The target is a DUF1934 domain-containing protein from Bacillota.

Target sequence: MWYNIHGDGKCIKQKISTISLFFKQDGQSETIEYKSKGILHVGQKTQLSFDTKEGTIEITYGKEGIILKHGISMLKFDFDKEVWNQYQLPYGLVPLKTKLLKFEANEDRIKMKYDLYDQNGLISTAYILITMIPYSFQEEL

Starting minibinder: MSKPAKESLRLVAELEKNYKDSKALIKLMYELRVNLKKYPKSFTKADLDLIESKFRKVKSKVKIPLPDEAILFDMVLKAIEKIKEQ

Structure prediction before any mutation:
Amino acid sequence: MWYNIHGDGKCIKQKISTISLFFKQDGQSETIEYKSKGILHVGQKTQLSFDTKEGTIEITYGKEGIILKHGISMLKFDFDKEVWNQYQLPYGLVPLKTKLLKFEANEDRIKMKYDLYDQNGLISTAYILITMIPYSFQEEL
Amino acid sequence: MSKPAKESLRLVAELEKNYKDSKALIKLMYELRVNLKKYPKSFTKADLDLIESKFRKVKSKVKIPLPDEAILFDMVLKAIEKIKEQ
């Protein structure tokens, strides 16, 4: 992962003590939460990354769109149009189309809502809420 | 019952045994989806209702699905729905 020193519009690396990810899909009211440590890079593009037992999760966003990564798998989103992806699973590629419905991000949270389609049509609507708390012991520096 | 329907029920039975192992869950759901897509005419409505019922029970047991798992759950359910519409 690239680290850059802040200056003249370059990126800022920030350690995050707690990342809480809420994930919800249509047809279910269950809330799913991960708590993890992570790294936030803020620059022309913003990237949050954190590890889970099942691989690294990364979200990258900027003017050109949003990229969600989990291990080797990736979904790309455009702010204005639907995007076909070749979504990598361990056992093959599946074509998935993304339609971004909502995206809001600031220093302590990322909200995202999107539709997923496969060859058979709409398979789900997903909602992601990520909250971020910086390392508390680093506040004094 | 047809061979594809029997195989789908076998895969769901393995899902119920292995849903806590993410690699197994992903593999088994992928295989189930392939089986449904390859042999859509081999399933009666009763077969699909049974497969769906057992599959939804597995889904309800996975409290915190990873992104790949969540996508596969939805893709399998959509494949079943599509066959029922034919």

All structures and outcomes here are computed rather than measured, with each effect on binding judged from a model's assessment of the predicted interface.

The starting minibinder is the reference for p.Pro67His, in helix 4, where the proline rests against target His70. Predicted affinity is about the same, and the reference stands. The histidine contacts target Leu75 and Tyr87 and hydrogen-bonds to the latter, apparently an even trade.

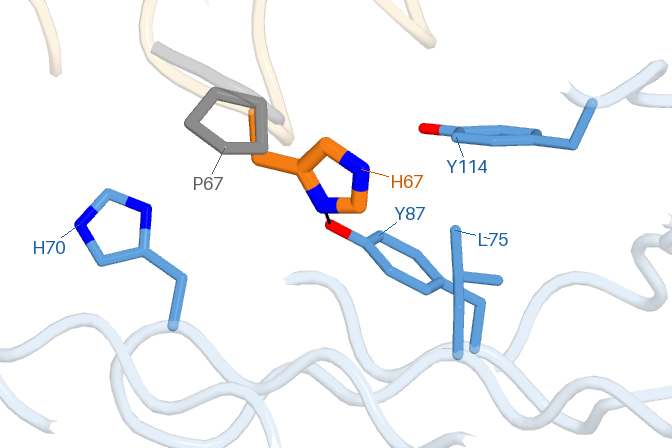
Edit p.Pro67His, with the old side chain gray, the new one orange, and target His70, Leu75, Tyr87 and Tyr114 blue. Throughout, dashed lines are the polar contacts of just the one model drawn; the description keeps to bonds found in a majority of the models.

The edit p.Lys63Phe replaces a binder loop lysine that only grazes target Glu30. The calculation strongly disfavors it, and it is dropped. The binder can no longer be placed reliably. A hydrophobic ring may suit this spot beside an acid poorly, though so faint a contact does not explain so large an effect.

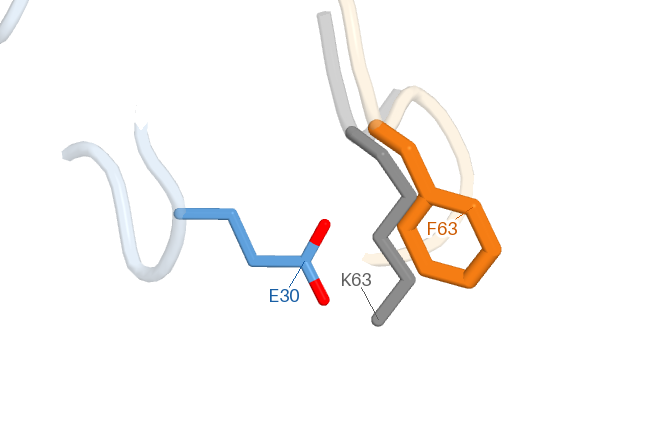
Edit p.Lys63Phe with target Glu30.

In the same loop, p.Pro65Lys replaces a proline in marginal contact with target Ile32. This variant far outperforms the reference in silico and takes its place. The Lys65 backbone hydrogen-bonds to target Tyr34. Proline has no amide hydrogen and restricts the backbone, so its removal may matter more than the added charge. Elsewhere, binder Tyr30 gains target Val94, binder Ile26 leaves target Pro90, and binder Arg33 loses its salt bridge to target Asp118.

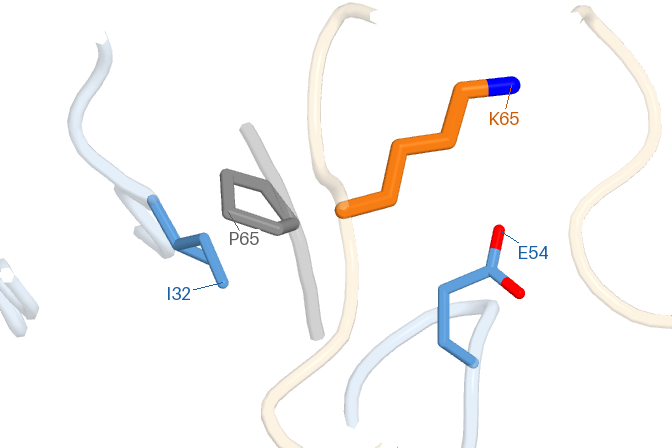
Edit p.Pro65Lys with target Ile32 and Glu54.

In helix 4, p.Asp68Ala removes a side chain that hydrogen-bonds to target Ser73 and Tyr87 and lies against Tyr87 and Leu89. The calculation is essentially indifferent, so Asp68 stays. Alanine touches only target Tyr87. Binder Ile26 and Tyr30 lose target Tyr91 and Leu89, respectively, while binder Met75 gains target Ile123. The aspartate's hydrogen bonds may do little more than repay the cost of taking a charge out of water.

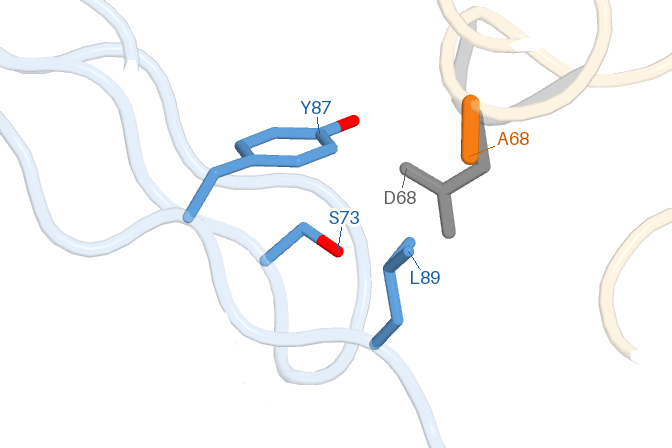
Edit p.Asp68Ala with target Ser73, Tyr87 and Leu89.

With p.Lys63His, the loop lysine skimming target Glu30 changes again. Predicted affinity holds level, and the lysine is retained. Histidine makes the same slight contact, which suggests that, at least with Lys65 present, a polar ring is acceptable and a full positive charge unnecessary.

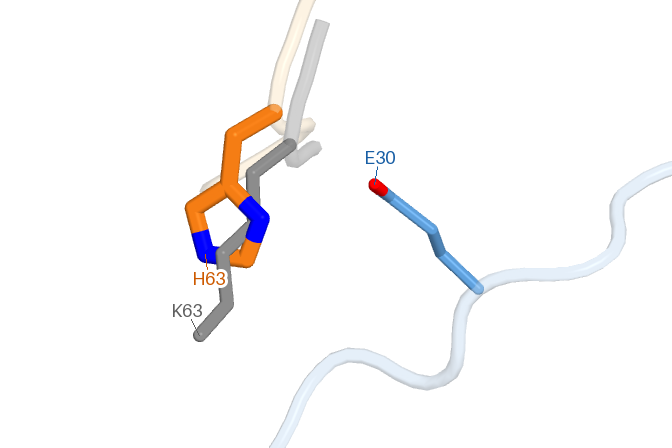
Edit p.Lys63His with target Glu30.

In helix 2, p.Lys37Asn shortens a residue that now only brushes target Gln119. The edit is expected to enhance affinity and joins Lys65 in the reference. Asn37 hydrogen-bonds to target Asn120, and binder Arg33 and Lys78 gain packing against target Val94 and Leu122, respectively. A short amide plausibly pairs with this polar target loop more readily than a long, mobile lysine.

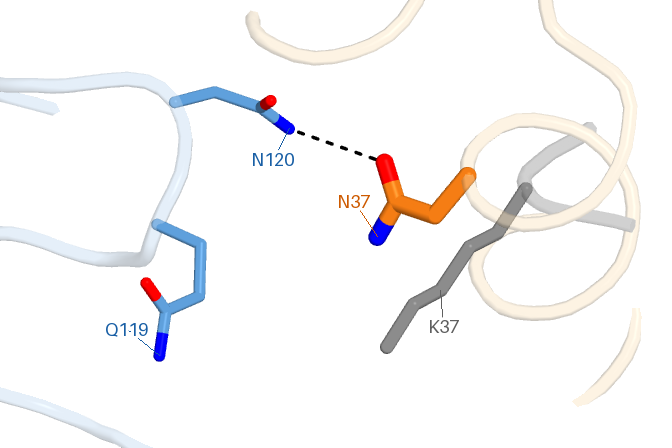
Edit p.Lys37Asn with target Gln119 and Asn120.

One variant combines p.Tyr30Val, p.Ala70Asn and p.Lys82Leu. Tyr30, in helix 2, spans target Leu89, Tyr91, Gly92 and Val94. In helix 4, Ala70 lightly meets target Phe23, Gln25 and Gln28, and Lys82 rests on target Asn120. Predicted affinity is much lower, and none of the edits is kept. Asn70 settles against target Phe23 and Gln25 and Leu82 retains Asn120, but Val30 scarcely reaches Leu89 and Tyr91, and binder Asn37 loses its hydrogen bond. Loss of the broad aromatic surface is a likely cause, though it is not isolated.

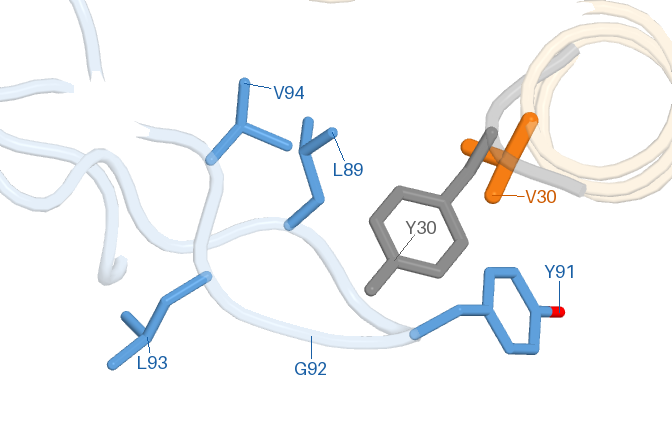
Edit p.Tyr30Val with target Leu89, Tyr91, Gly92, Leu93 and Val94.

The edit p.Met75Ala trims a helix 4 side chain that covers target Val94 and Leu96. The variant underperforms by a wide margin in silico and is set aside. Ala75 has no lasting contact, and the binder shifts: its Tyr30 leaves target Gly92 and Val94, while its Lys63 and Lys65 meet target Ile32. With these neighbors, methionine seems to steady the pose by filling a hydrophobic patch.

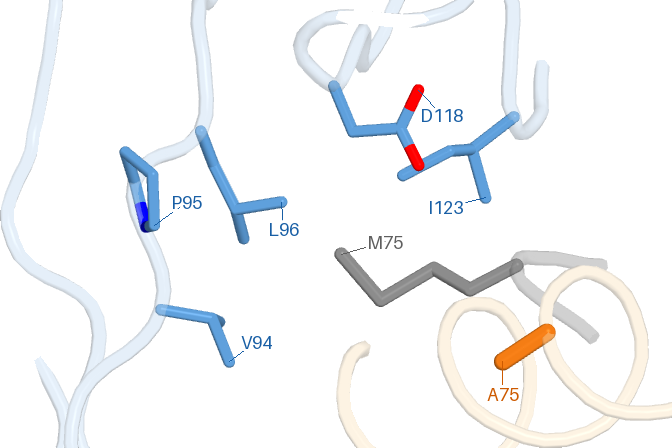
Edit p.Met75Ala with target Val94, Leu96, Asp118 and Ile123.

Helix 2 takes p.Lys27Leu, p.Tyr30Met and p.Arg33Met together. Lys27 lies against target Tyr91, Tyr30 against Leu89, Tyr91, Gly92 and Val94, and Arg33 against Val94. The set is expected to hurt, so the reference is unchanged. Leu27 keeps target Tyr91, Met30 keeps all its partners but Val94, and Met33 just reaches Asp118. Binder Ile26, Met75 and Lys78 also lose interactions. Thinner coverage of target Val94 may contribute, but no single edit can be blamed.

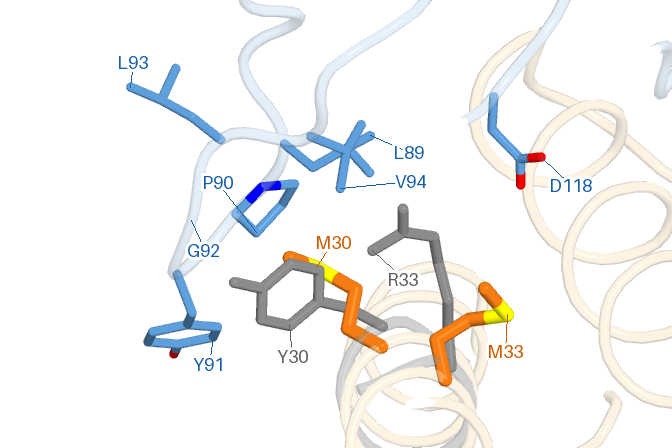
Edits p.Tyr30Met and p.Arg33Met with target Leu89 through Val94 and Asp118.

In helix 4, p.Lys78Tyr replaces a lysine that runs along target Asn120 through Ile123 and hydrogen-bonds to the Leu122 backbone. It is expected to reduce affinity sharply and is not carried forward. Tyrosine retains the other contacts but leaves target Leu122, bonding to the Asn120 backbone instead. A flexible chain with a charged tip probably fits this loop better than a rigid ring.

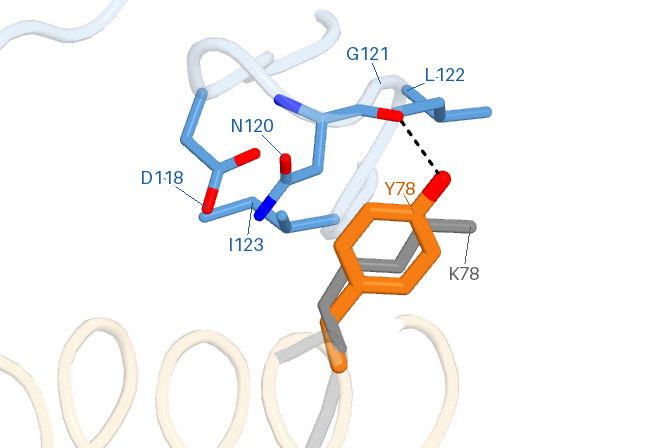
Edit p.Lys78Tyr with target Asp118 and Asn120 through Ile123.

The edit p.Arg33Tyr alters the helix 2 arginine lying on target Val94. The variant performs about like the reference in silico, and arginine remains. Tyr33 hydrogen-bonds to target Asp118, but binder Ile71 and Met75 lose target Leu96, and binder Lys78 loses its bond to target Leu122. The gain and losses may cancel.

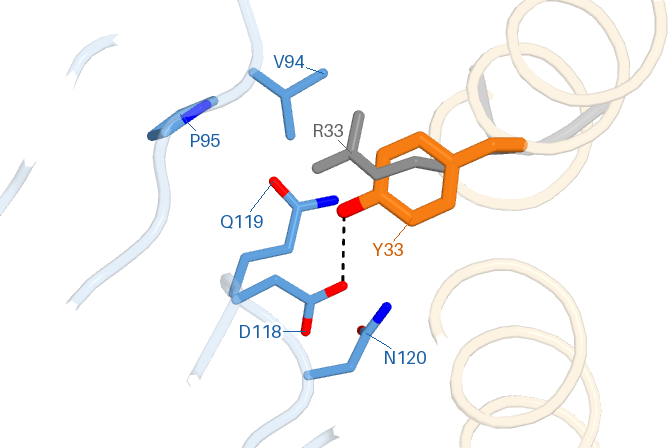
Edit p.Arg33Tyr with target Val94, Pro95 and Asp118 through Asn120.

With p.Ala70Arg, a long side chain replaces the helix 4 alanine at the fringe of target Phe23, Gln25 and Gln28. Little change in affinity is predicted, and the edit is left out. Arginine leans on target Phe23 and forms a salt bridge with Glu30, perhaps gaining only as much as it costs to order and desolvate the side chain.

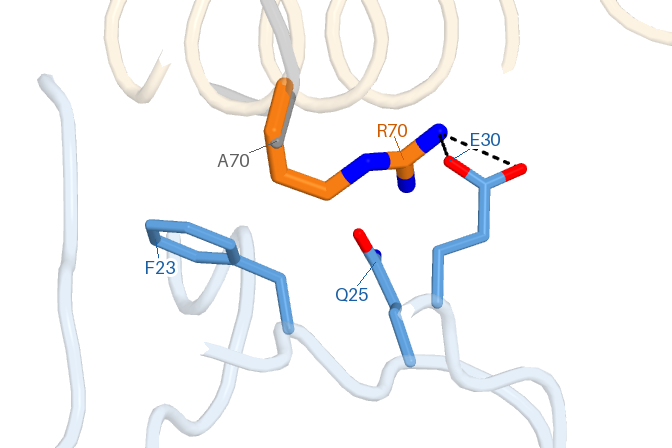
Edit p.Ala70Arg with target Phe23, Gln25 and Glu30.

The loop edits p.Lys63Glu and p.Leu66Tyr come with p.Ala79Ile in helix 4. Leu66 sits against target Glu54, while Lys63 and Ala79 only skim target Glu30 and Asn120, respectively. The combination is heavily disfavored by the calculation and is discarded. The binder adopts a different pose, with Tyr66 grazing target Arg109 and neither Glu63 nor Ile79 holding a contact. Repulsion from target Glu30 or added bulk could be responsible, and the two cannot be separated here.

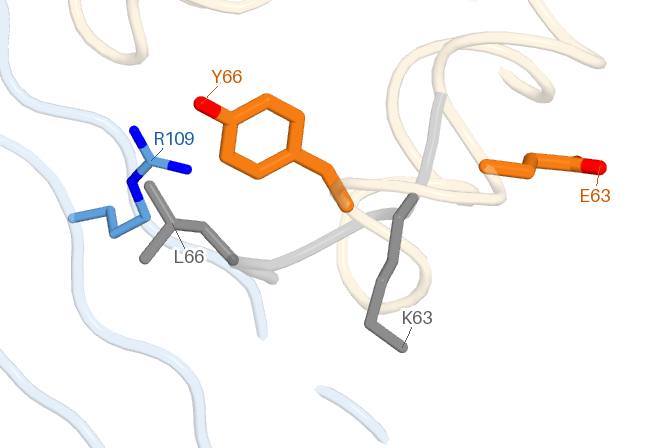
Edits p.Leu66Tyr and p.Lys63Glu with target Arg109, the old binder overlaid on the new pose.

Another variant carries p.Tyr30Leu, p.Leu72Met and p.Met75Arg. Tyr30 covers the target surface around Tyr91, while in helix 4 Leu72 meets target Leu89 and Met75 meets Val94 and Leu96. Predicted affinity is far lower, and the reference holds. The model finds no dependable arrangement, so there are no new contacts to read. A charge facing hydrophobic residues and the loss of the tyrosine ring are both plausible causes.

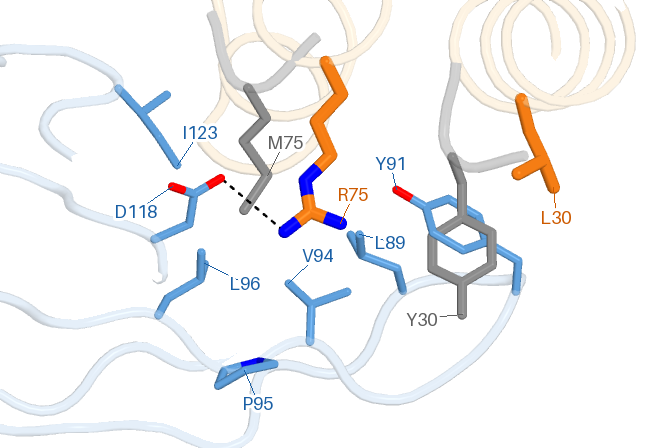
Edits p.Met75Arg and p.Tyr30Leu with target Leu89, Tyr91, Val94 and Leu96.

The edits p.Tyr30Ala, p.Val62Trp and p.Lys78Tyr change that same tyrosine, a loop valine that brushes target Glu30, and the lysine along target Asn120 through Ile123. Together they are expected to hurt greatly, and none is adopted. Ala30 hardly reaches target Leu89, Trp62 stays marginal at Glu30, and Tyr78 again bonds to the backbone of Asn120 rather than Leu122. Since p.Lys78Tyr is strongly disfavored alone, it could account for the result without the other two.

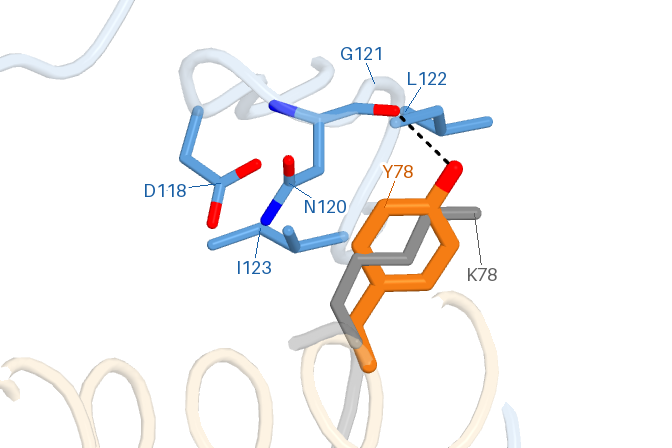
Edit p.Lys78Tyr in the combined variant, with target Asp118 and Asn120 through Ile123.

Helix 4 takes p.Pro67Lys, p.Asp74Asn and p.Met75Ala together. Pro67 contacts target Phe23 and His70, Asp74 hydrogen-bonds to target Gln25 and touches Ile123, and Met75 covers target Val94 and Leu96. The calculation favors this variant, which becomes the reference. Lys67 keeps target Phe23 and hydrogen-bonds to Tyr87, Asn74 bonds to the target Ile123 backbone, and Ala75 only grazes target Asp118 and Ile123. Binder Arg33 trades target Val94 for a renewed salt bridge with Asp118, while binder Ile71 and Lys78 lose target Leu96 and Gly121, respectively. Because p.Met75Ala alone is strongly disfavored, its companions appear to compensate. Neutralizing position 74, which lies near target Asp26 in the starting model, may ease repulsion, but neither companion is tested alone.

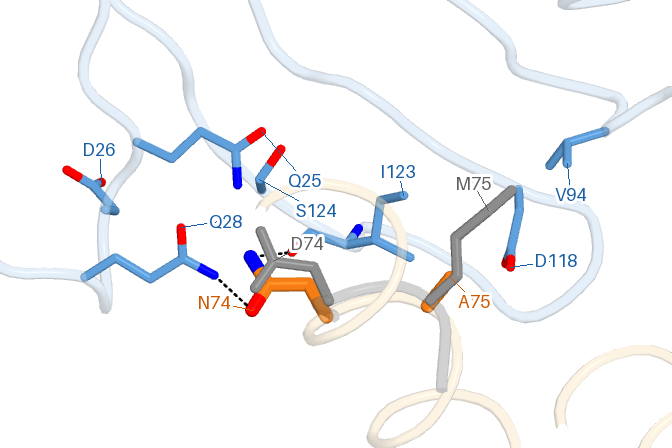
Edits p.Asp74Asn and p.Met75Ala with target Gln25, Asp26, Val94, Asp118 and Ile123.

This variant ranks best overall, carrying p.Lys37Asn, p.Pro65Lys, p.Pro67Lys, p.Asp74Asn and p.Met75Ala. It far outperforms the start in silico, and its interface is predicted with confidence.

Final sequence: MSKPAKESLRLVAELEKNYKDSKALIKLMYELRVNLNKYPKSFTKADLDLIESKFRKVKSKVKIKLKDEAILFNAVLKAIEKIKEQ

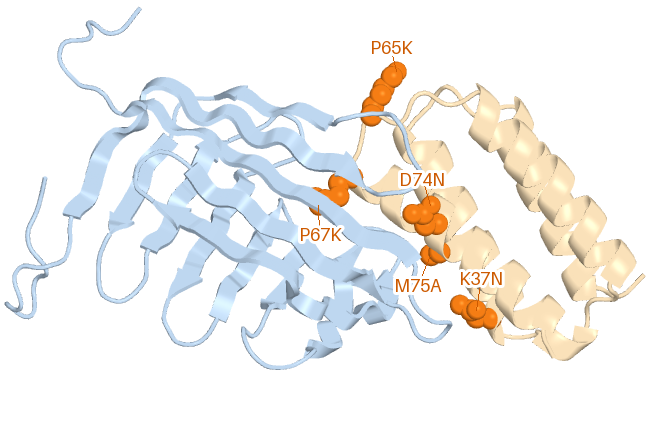
The whole final complex, with the target pale blue, the binder pale orange and side chains that differ from the start as orange spheres.

Against this target, the predictions favor a binder that engages through helices 2 and 4 and the loop before helix 4. The hydrophobic contacts center on binder Tyr30 against target Tyr91, Gly92 and Val94, binder Ile71 against target Tyr87 and Leu116, and binder Leu72 against target Leu89. Tyrosine appears preferable at 30, although its replacements all come with other edits. Around this center, the calculations favor a binder backbone free to hydrogen-bond at 65, a short amide at 37 facing target Asn120, and lysine at 78 reaching the target Leu122 backbone. Binder position 75 prefers methionine to alanine when changed alone, yet alanine is favored as a set with Lys67 and Asn74.

The predictions argue against phenylalanine at binder position 63, tyrosine at 78 and, less certainly, glutamate at 63 or arginine at 75. New side-chain hydrogen bonds or salt bridges from single edits at binder positions 33, 67 and 70 bring no clear computed gain.